# Designing a Minibinder for the CRISPR-Associated Protein Cas5

The target is the CRISPR-associated protein Cas5 from Alphaproteobacteria.

Target sequence: MMQQPFLVFGLAASLGSMGELAGHERRGSLIWPTRSAIIGLMGAALGIERDGDFSALDVLSIDVAIFDAGAPLRDYHTIETIPSAAAKNPNSRPEALRDARGRTNTAITHRDYRTSVFYGIAVRGAGLERIVAALLEPHFTLYVGRKSCPLAAPTGAKIVEAVSAEAALEHLKAPLWRKESVKAHLLVTDDPEGEVVTDVPLDRSSWHFATRRVGLRPVNIMAGG

Starting binder sequence: MKRRYKGYDVEVSEEDDGLYISINGKRYLFAPKKFYKQIDIEALLEQVVENIKFFKKQFEYLQ

All structures and outcomes below are computed predictions from a structure prediction model; none has been tested by experiment.

## 1. L29F/F54L

The L29F/F54L variant was predicted to associate with the target less readily than the working design, here the starting binder, which was therefore kept. Leu29, in the binder's fourth strand, had only grazed the target's Ser84. Phe54, in its third helix, lay against the target's Leu151, Ala153 and Pro154. The model gave no reliable placement for the variant, so its new contacts cannot be read. Leucine is nonpolar like phenylalanine but lacks the aromatic ring, which may have weakened the fit at position 54. The two mutations were not separated.

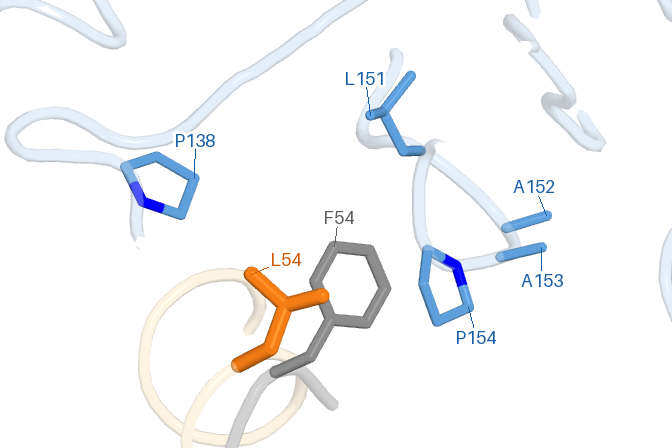
Close-up of F54L, with the old side chain in gray, the new one in orange, and the target's Pro138, Leu151, Ala152, Ala153 and Pro154 in blue. These views use one predicted model apiece and draw its polar contacts as dashes; some don't hold up in repeat predictions, and the text doesn't count them.

## 2. Q38K/Y61S

The Q38K/Y61S variant was scored, and the predicted verdict was beneficial; it became the working design. Gln38, in the binder's first helix, had hydrogen-bonded to the target's Ser116. Lys38 kept that bond, rested against Ser116 and added a salt bridge to the target's Asp68, although it also sat near the like charge of Arg178. The backbone pairing with Lys179 was unchanged. In helix 3, Tyr61 had covered the target's Thr141 and Lys147, whereas Ser61 only brushed Thr141. The new attraction between opposite charges probably helped, but the pair was tested together.

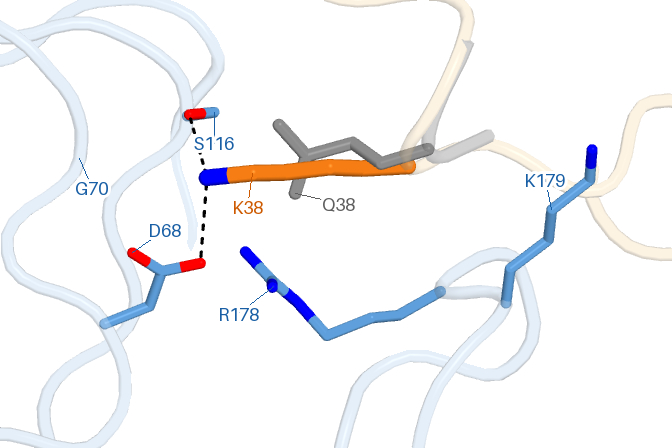
Close-up of Q38K beside the target's Asp68, Gly70, Ser116, Arg178 and Lys179.

## 3. F35K/I39V

With F35K/I39V, the binder was predicted to rank far below the working design, which was retained. Phe35, in helix 1, had lain against the target's Ser14 and Ser116; Lys35 held no lasting contact. Val39, in the loop that follows, still covered the target's Trp177, as Ile39 had. Elsewhere, the binder's Lys38 moved off Ser116, Glu46 lost Leu176, and Gln47 lost its hydrogen bond to the backbone of Leu176. Exchanging a nonpolar side chain for a charged one at position 35 may have contributed, though I39V came with it.

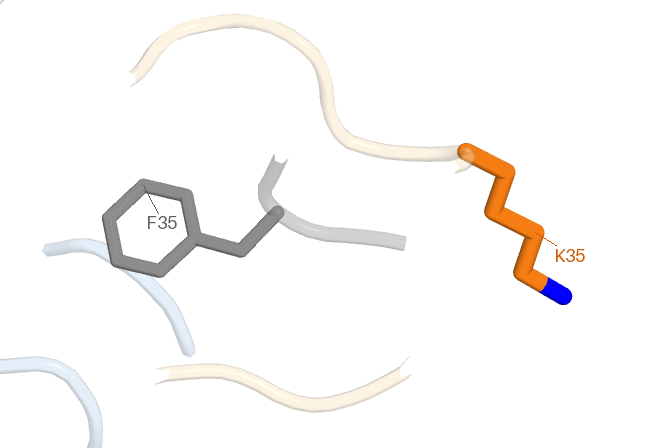
Close-up of F35K, with the old binder laid onto the new pose and no target residue close enough to be drawn.

## 4. F59L

The F59L variant was predicted to associate more readily than the working design, and it took that role. Phe59, in helix 3, had made only marginal contact with the target's Pro150 and Leu151, and Leu59 made no lasting contact at all. Nearby, the binder's Lys57 shifted from the target's Phe140 to Thr141. The contacts do not explain the gain. Because this was a single mutation, however, the predicted improvement belongs to F59L itself.

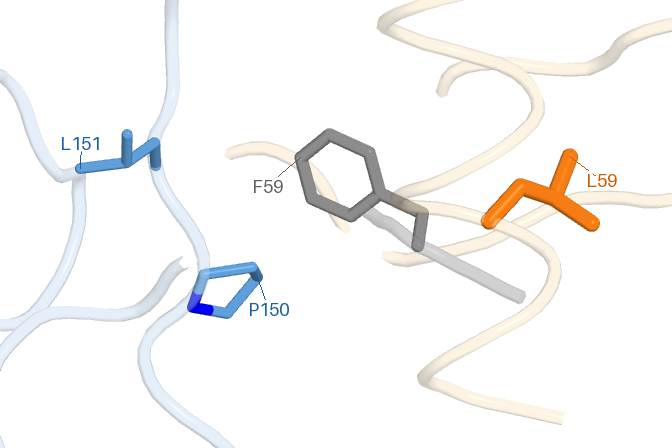
Close-up of F59L near the target's Pro150 and Leu151.

## 5. F54Y

The F54Y variant was scored, and the predicted verdict was strongly detrimental; the working design stayed as it was. Phe54 rested on the target's Leu151, Ala153 and Pro154, a nonpolar surface. With tyrosine there, the model no longer placed the binder reliably, so no replacement contacts can be described. Tyrosine keeps the aromatic ring but adds a polar hydroxyl, which probably suits these nonpolar neighbors poorly. No other mutation was present to share the blame.

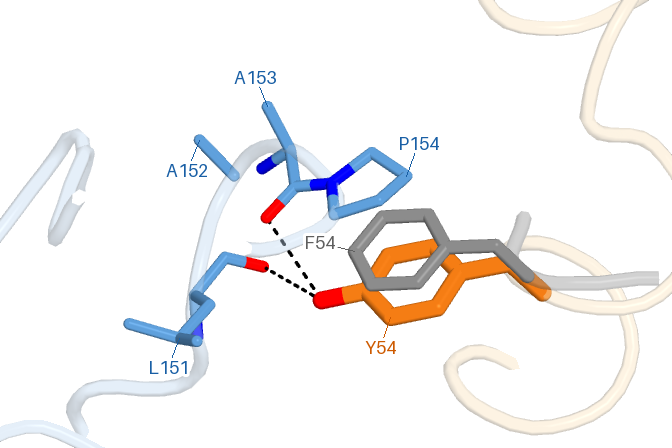
Close-up of F54Y with the target's Leu151, Ala152, Ala153 and Pro154.

## 6. F35A/Y36M/A43G

With F35A/Y36M/A43G, the binder was predicted to rank above the working design and replaced it. In helix 1, Phe35 had touched the target's Ser14, Ser116 and Trp177; Ala35 met Ser14 and Thr115, and its backbone hydrogen-bonded to Ser116. Tyr36 had only grazed Lys179, and Met36 made no lasting contact. In helix 2, Ala43 had rested on Leu176, while Gly43 lightly touched Leu176 and Trp177.

Around them, the binder's Lys34 gained contact with the target's Leu73. Gln47 now lay against Trp177 but lost its hydrogen bond to it, Lys38 lost its hydrogen bond to Ser116, and Lys57 left Thr141. The smaller side chain at position 35 may have allowed a closer approach, but the three mutations cannot be credited separately.

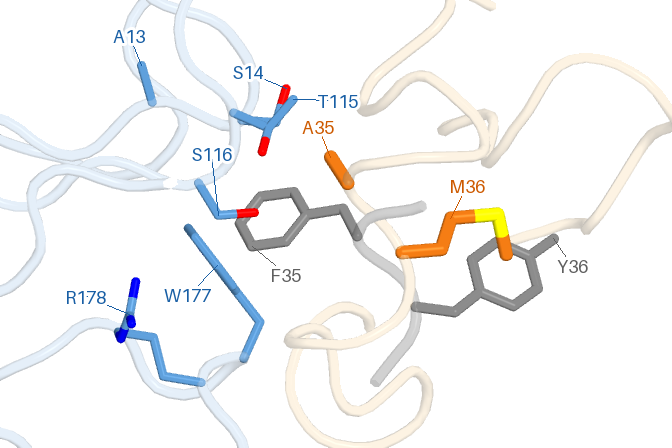
Close-up of F35A and Y36M beside the target's Ala13, Ser14, Thr115, Ser116, Trp177 and Arg178.

## 7. D40M/N51R

The D40M/N51R variant was predicted to associate far less readily than the working design, which was kept. Asp40, in the loop before helix 2, paired with the target's Trp177 backbone to backbone. Asn51, in the loop before helix 3, lay against the target's Pro154. Neither new residue could be placed with confidence. Arginine's charge may suit the nonpolar Pro154 poorly, but the contacts do not show which mutation mattered more.

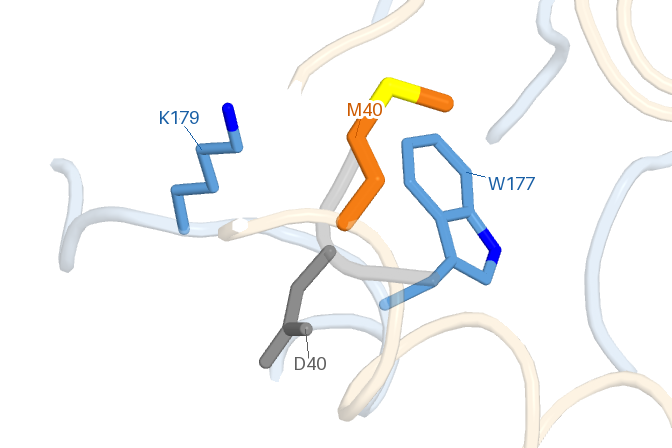
Close-up of D40M, with the variant laid onto the earlier design's pose near the target's Trp177 and Lys179.

## 8. A31S/G43F/L44A

The A31S/G43F/L44A variant was scored, and the predicted verdict was strongly detrimental; the working design was unchanged. Ala31, in strand 4, just reached the target's Ser14. In helix 2, Gly43 lightly touched Leu176 and Trp177, while Leu44 lay firmly against Trp177. The variant had no trustworthy placement. Alanine offers less nonpolar surface than leucine, so a weaker hold on Trp177 is a plausible factor, but the three mutations were not separated.

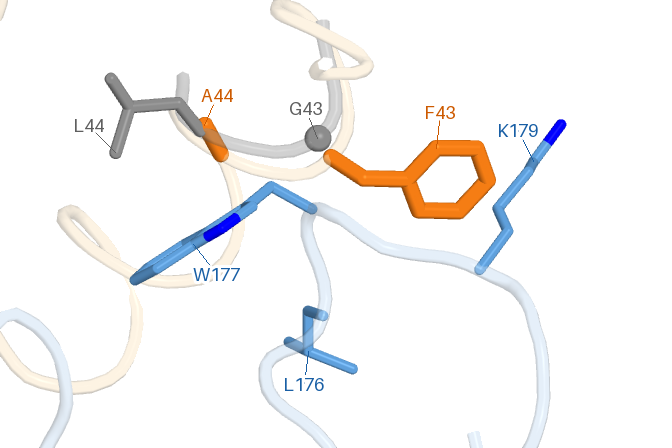
Close-up of G43F and L44A near the target's Leu176, Trp177 and Lys179.

## 9. Q58L

With Q58L, the binder was predicted to rank below the working design, which was retained. The side chain of Gln58, in helix 3, hydrogen-bonded to the backbone of the target's Leu151. Leu58 rested on Pro150 instead. The binder's Gln47 gained contact with the target's Pro175, and Ser61 lost Thr141. Leucine's side chain cannot form hydrogen bonds, and that loss may have contributed, though the contacts alone do not settle the matter.

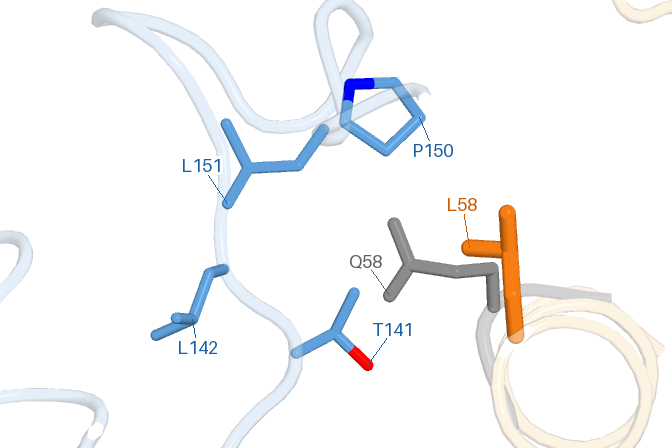
Close-up of Q58L with the target's Thr141, Leu142, Pro150 and Leu151.

## 10. A35L/I39L

The A35L/I39L variant was predicted to associate far less readily than the working design, which stayed in place. Ala35 had met the target's Ser14 and Thr115 and bonded through its backbone to Ser116; Leu35 kept only Thr115. Leu39 covered Trp177 as Ile39 had. The binder's Lys38 lost its salt bridge with the target's Asp68 and its contact with Ser116, while also leaving the like charge of Arg178. Asp40 gained contact with Trp177, and Lys57 gained a hydrogen bond to the backbone of His139. The lost charge attraction probably mattered, but the pair was tested together.

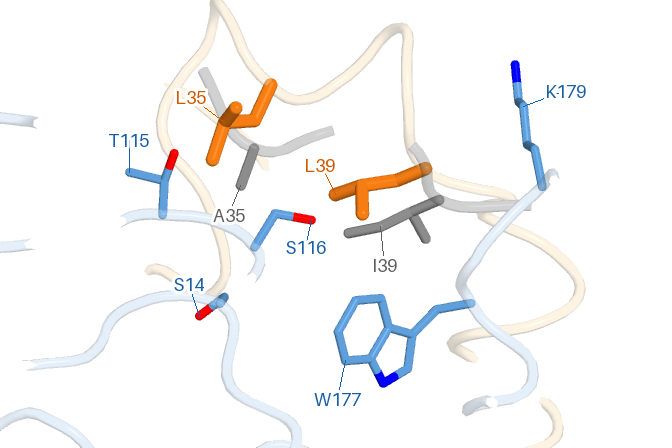
Close-up of A35L and I39L beside the target's Ser14, Thr115, Ser116, Trp177 and Lys179.

## 11. I39Y/L44R

The I39Y/L44R variant was scored, and the predicted verdict was strongly detrimental; the working design was kept. Ile39 and Leu44 both rested on the target's Trp177. With both replaced, the model gave no dependable placement. Arginine puts a charge where a nonpolar side chain had covered an aromatic one, a likely mismatch, although I39Y may have contributed too.

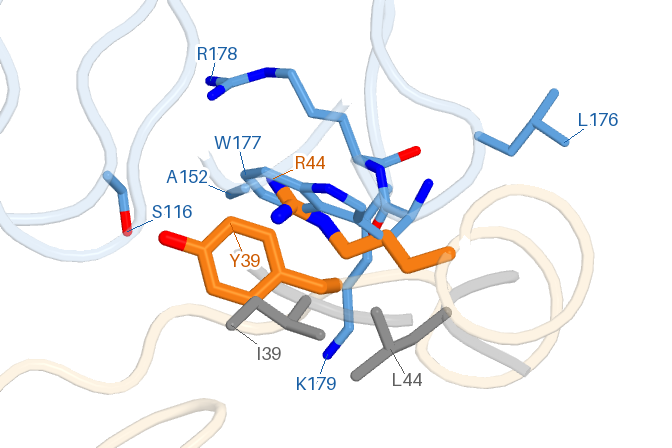
Close-up of I39Y and L44R, with the variant laid onto the earlier design's pose near the target's Ser116, Ala152, Leu176, Trp177, Arg178 and Lys179.

## 12. P32H/Q47Y/Q58V

With P32H/Q47Y/Q58V, the binder was predicted to rank alongside the working design, which was not replaced. In strand 4, Pro32 had lain against the target's Leu15, while His32 met Leu73. In helix 2, Gln47 had touched Leu176 and Trp177 and hydrogen-bonded to the backbone of Leu176. Tyr47 gave up that bond but covered Ala153, Pro154, Leu176 and Trp177. Val58 exchanged glutamine's hydrogen bond to the backbone of Leu151 for contact with Pro150.

The binder's Phe54 also gained Ala152, while Ala35 lost Thr115 and its backbone bond to Ser116. Added nonpolar contact may have offset the lost hydrogen bonds.

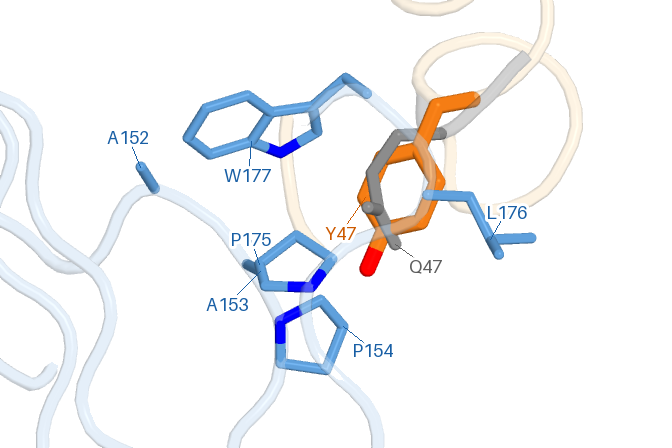
Close-up of Q47Y with the target's Ala152, Ala153, Pro154, Pro175, Leu176 and Trp177.

## 13. K37E

The K37E variant was predicted to associate about as readily as the working design, which remained in place. Lys37, in helix 1, hydrogen-bonded to the target's Lys179 through its backbone, and Glu37 did the same. Even a reversal of side-chain charge left this contact intact, probably because the side chain takes no part in it.

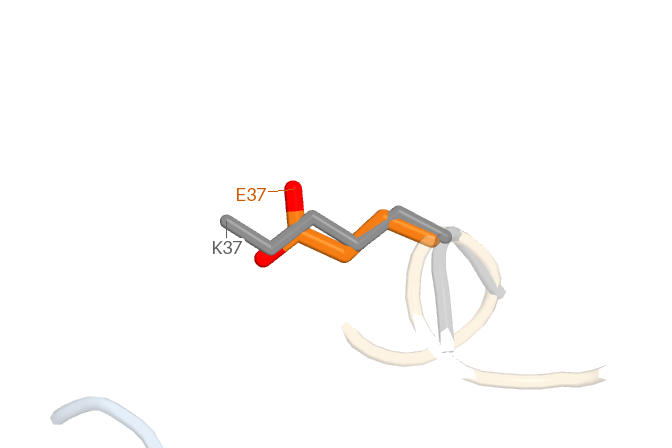
Close-up of K37E, with no target residue close enough to be drawn.

## 14. F30Y/K38N/I39V

The F30Y/K38N/I39V variant was scored, and the predicted verdict was strongly detrimental; the working design was retained. Phe30, in strand 4, had bonded through its backbone to the target's Ser14 and lain against Ala152 and Trp177. Tyr30 kept only Ala152, adding a side-chain hydrogen bond to its backbone. Asn38 lost Lys38's salt bridge to Asp68 and its other contacts, merely grazing Trp177. Val39 still covered Trp177.

The binder's Asp40 gained Trp177, Gln47 gained Pro175, and Gln58 gained a hydrogen bond to the backbone of Leu142. Neutral asparagine cannot replace the salt bridge, a probable part of the loss.

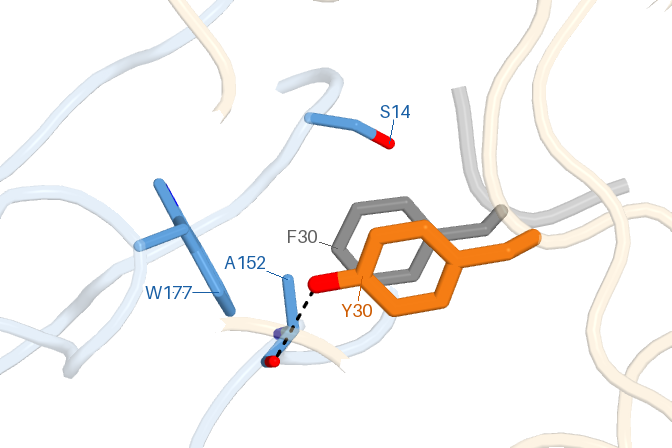
Close-up of F30Y near the target's Ser14, Ala152 and Trp177.

## 15. A31L/D40E/E46V

With A31L/D40E/E46V, the binder was predicted to rank far below the working design, which was kept. Ala31 had only brushed the target's Ser14, Asp40 had paired with Trp177 backbone to backbone, and Glu46, in helix 2, had rested on Leu176. The new residues had no reliable placement. The earlier contacts do not explain so large a predicted loss, nor do they show which mutation caused it.

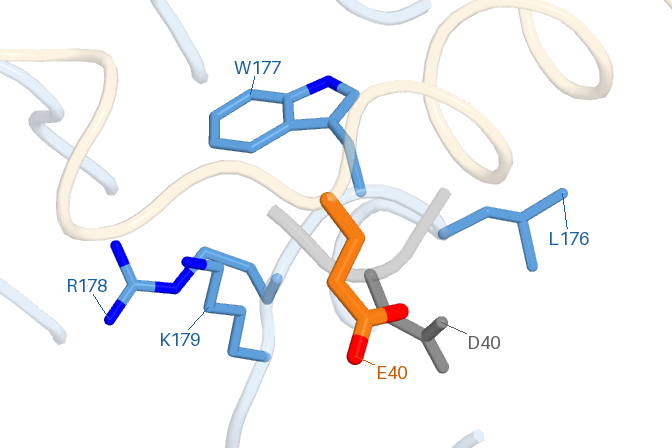
Close-up of D40E with the target's Leu176, Trp177, Arg178 and Lys179.

## 16. G43A/L44N/Q47F

The G43A/L44N/Q47F variant was predicted to associate far less readily than the working design, which was unchanged. Ala43 lightly touched the target's Leu176 but no longer Trp177. Asn44 lay against Leu176 rather than Leu44's partner, Trp177. Phe47 covered Pro154 and Leu176, without glutamine's contact with Trp177 or its hydrogen bond to the backbone of Leu176.

The whole binder shifted. Its Leu19 and Ala31 moved onto Trp177, and Leu29 bonded through its backbone to Ser14, while Phe30 lost Trp177, Lys34 lost Leu73 and Ala35 lost Thr115. Polar asparagine is probably a poorer partner than leucine for Trp177, though the mutations came as a set.

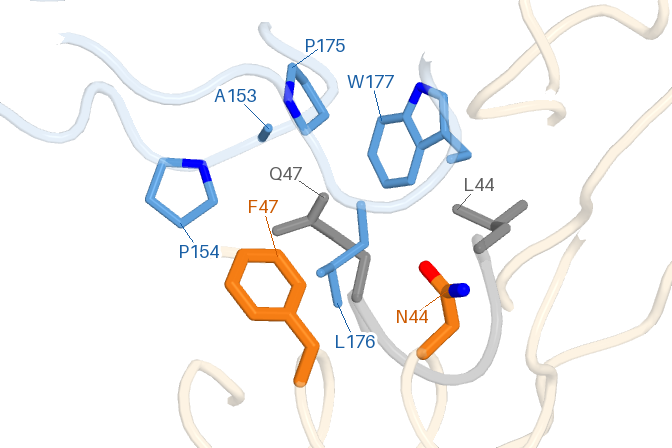
Close-up of L44N and Q47F beside the target's Ala153, Pro154, Pro175, Leu176 and Trp177.

## 17. Q58M

The Q58M variant was scored, and the predicted verdict was inconsequential; the working design stayed as it was. Met58 lost glutamine's hydrogen bond to the backbone of Leu151 but lay against the target's Thr141, Tyr143, Pro150 and Leu151. The binder's Ser61 also gained a hydrogen bond to Tyr143. Methionine's broad nonpolar contact may have made up for the missing bond.

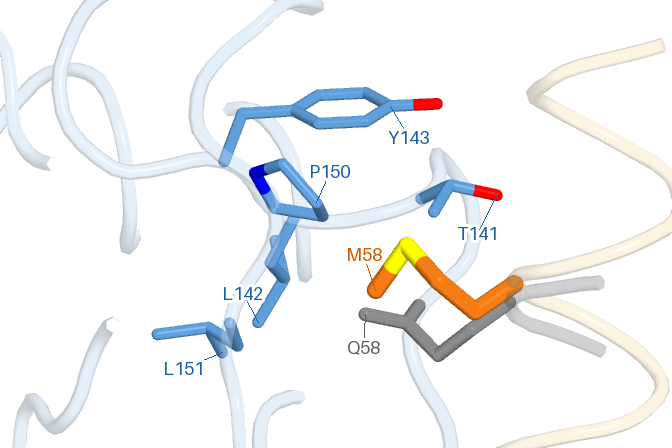
Close-up of Q58M with the target's Thr141, Leu142, Tyr143, Pro150 and Leu151.

## The final design

The overall best was the variant adopted in the sixth trial. It carries F35A/Y36M/Q38K/A43G/F59L/Y61S relative to the starting binder and was predicted to bind far better than it.

Final binder sequence: MKRRYKGYDVEVSEEDDGLYISINGKRYLFAPKKAMKKIDIEGLLEQVVENIKFFKKQLESLQ

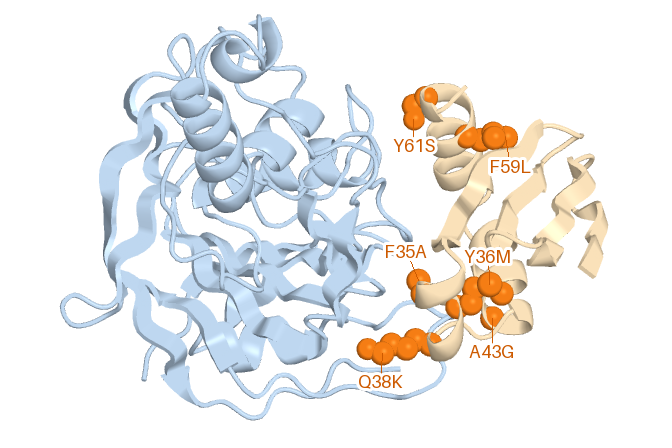
The whole final complex, with the target in pale blue, the binder in pale orange, and the side chains that differ from the start as orange spheres.

## What this target wants from a binder

The predictions favor a nonpolar binder surface against the target's Leu151, Ala153 and Pro154. Phe54 is the clearest case: tyrosine alone was strongly unfavorable, and leucine fared worse alongside L29F. They also favor a nonpolar side chain at position 44 against Trp177, since alanine, arginine and asparagine all appeared in much poorer variants, though never alone. Valine and leucine at position 39 kept the contact with Trp177, so their part in the losses is unclear.

Near Asp68, a positive charge at position 38 looks useful: the salt bridge arrived with a predicted gain and was missing from two much poorer variants, always with other mutations present. At position 35, alanine belonged to a better variant, while lysine and leucine belonged to much poorer ones.

Some positions are more forgiving. Position 37 tolerated glutamate because its contact runs through the backbone. Position 58 accepted methionine, and valine in a combination, but not leucine, so losing its hydrogen bond is not always costly. Leucine at position 59 helped for reasons the contacts do not reveal.

What the predictions advise against is placing polar or charged groups on the nonpolar patches around Pro154 and Trp177. They also urge caution at positions 40 and 51, where the combinations tried fared badly without showing why.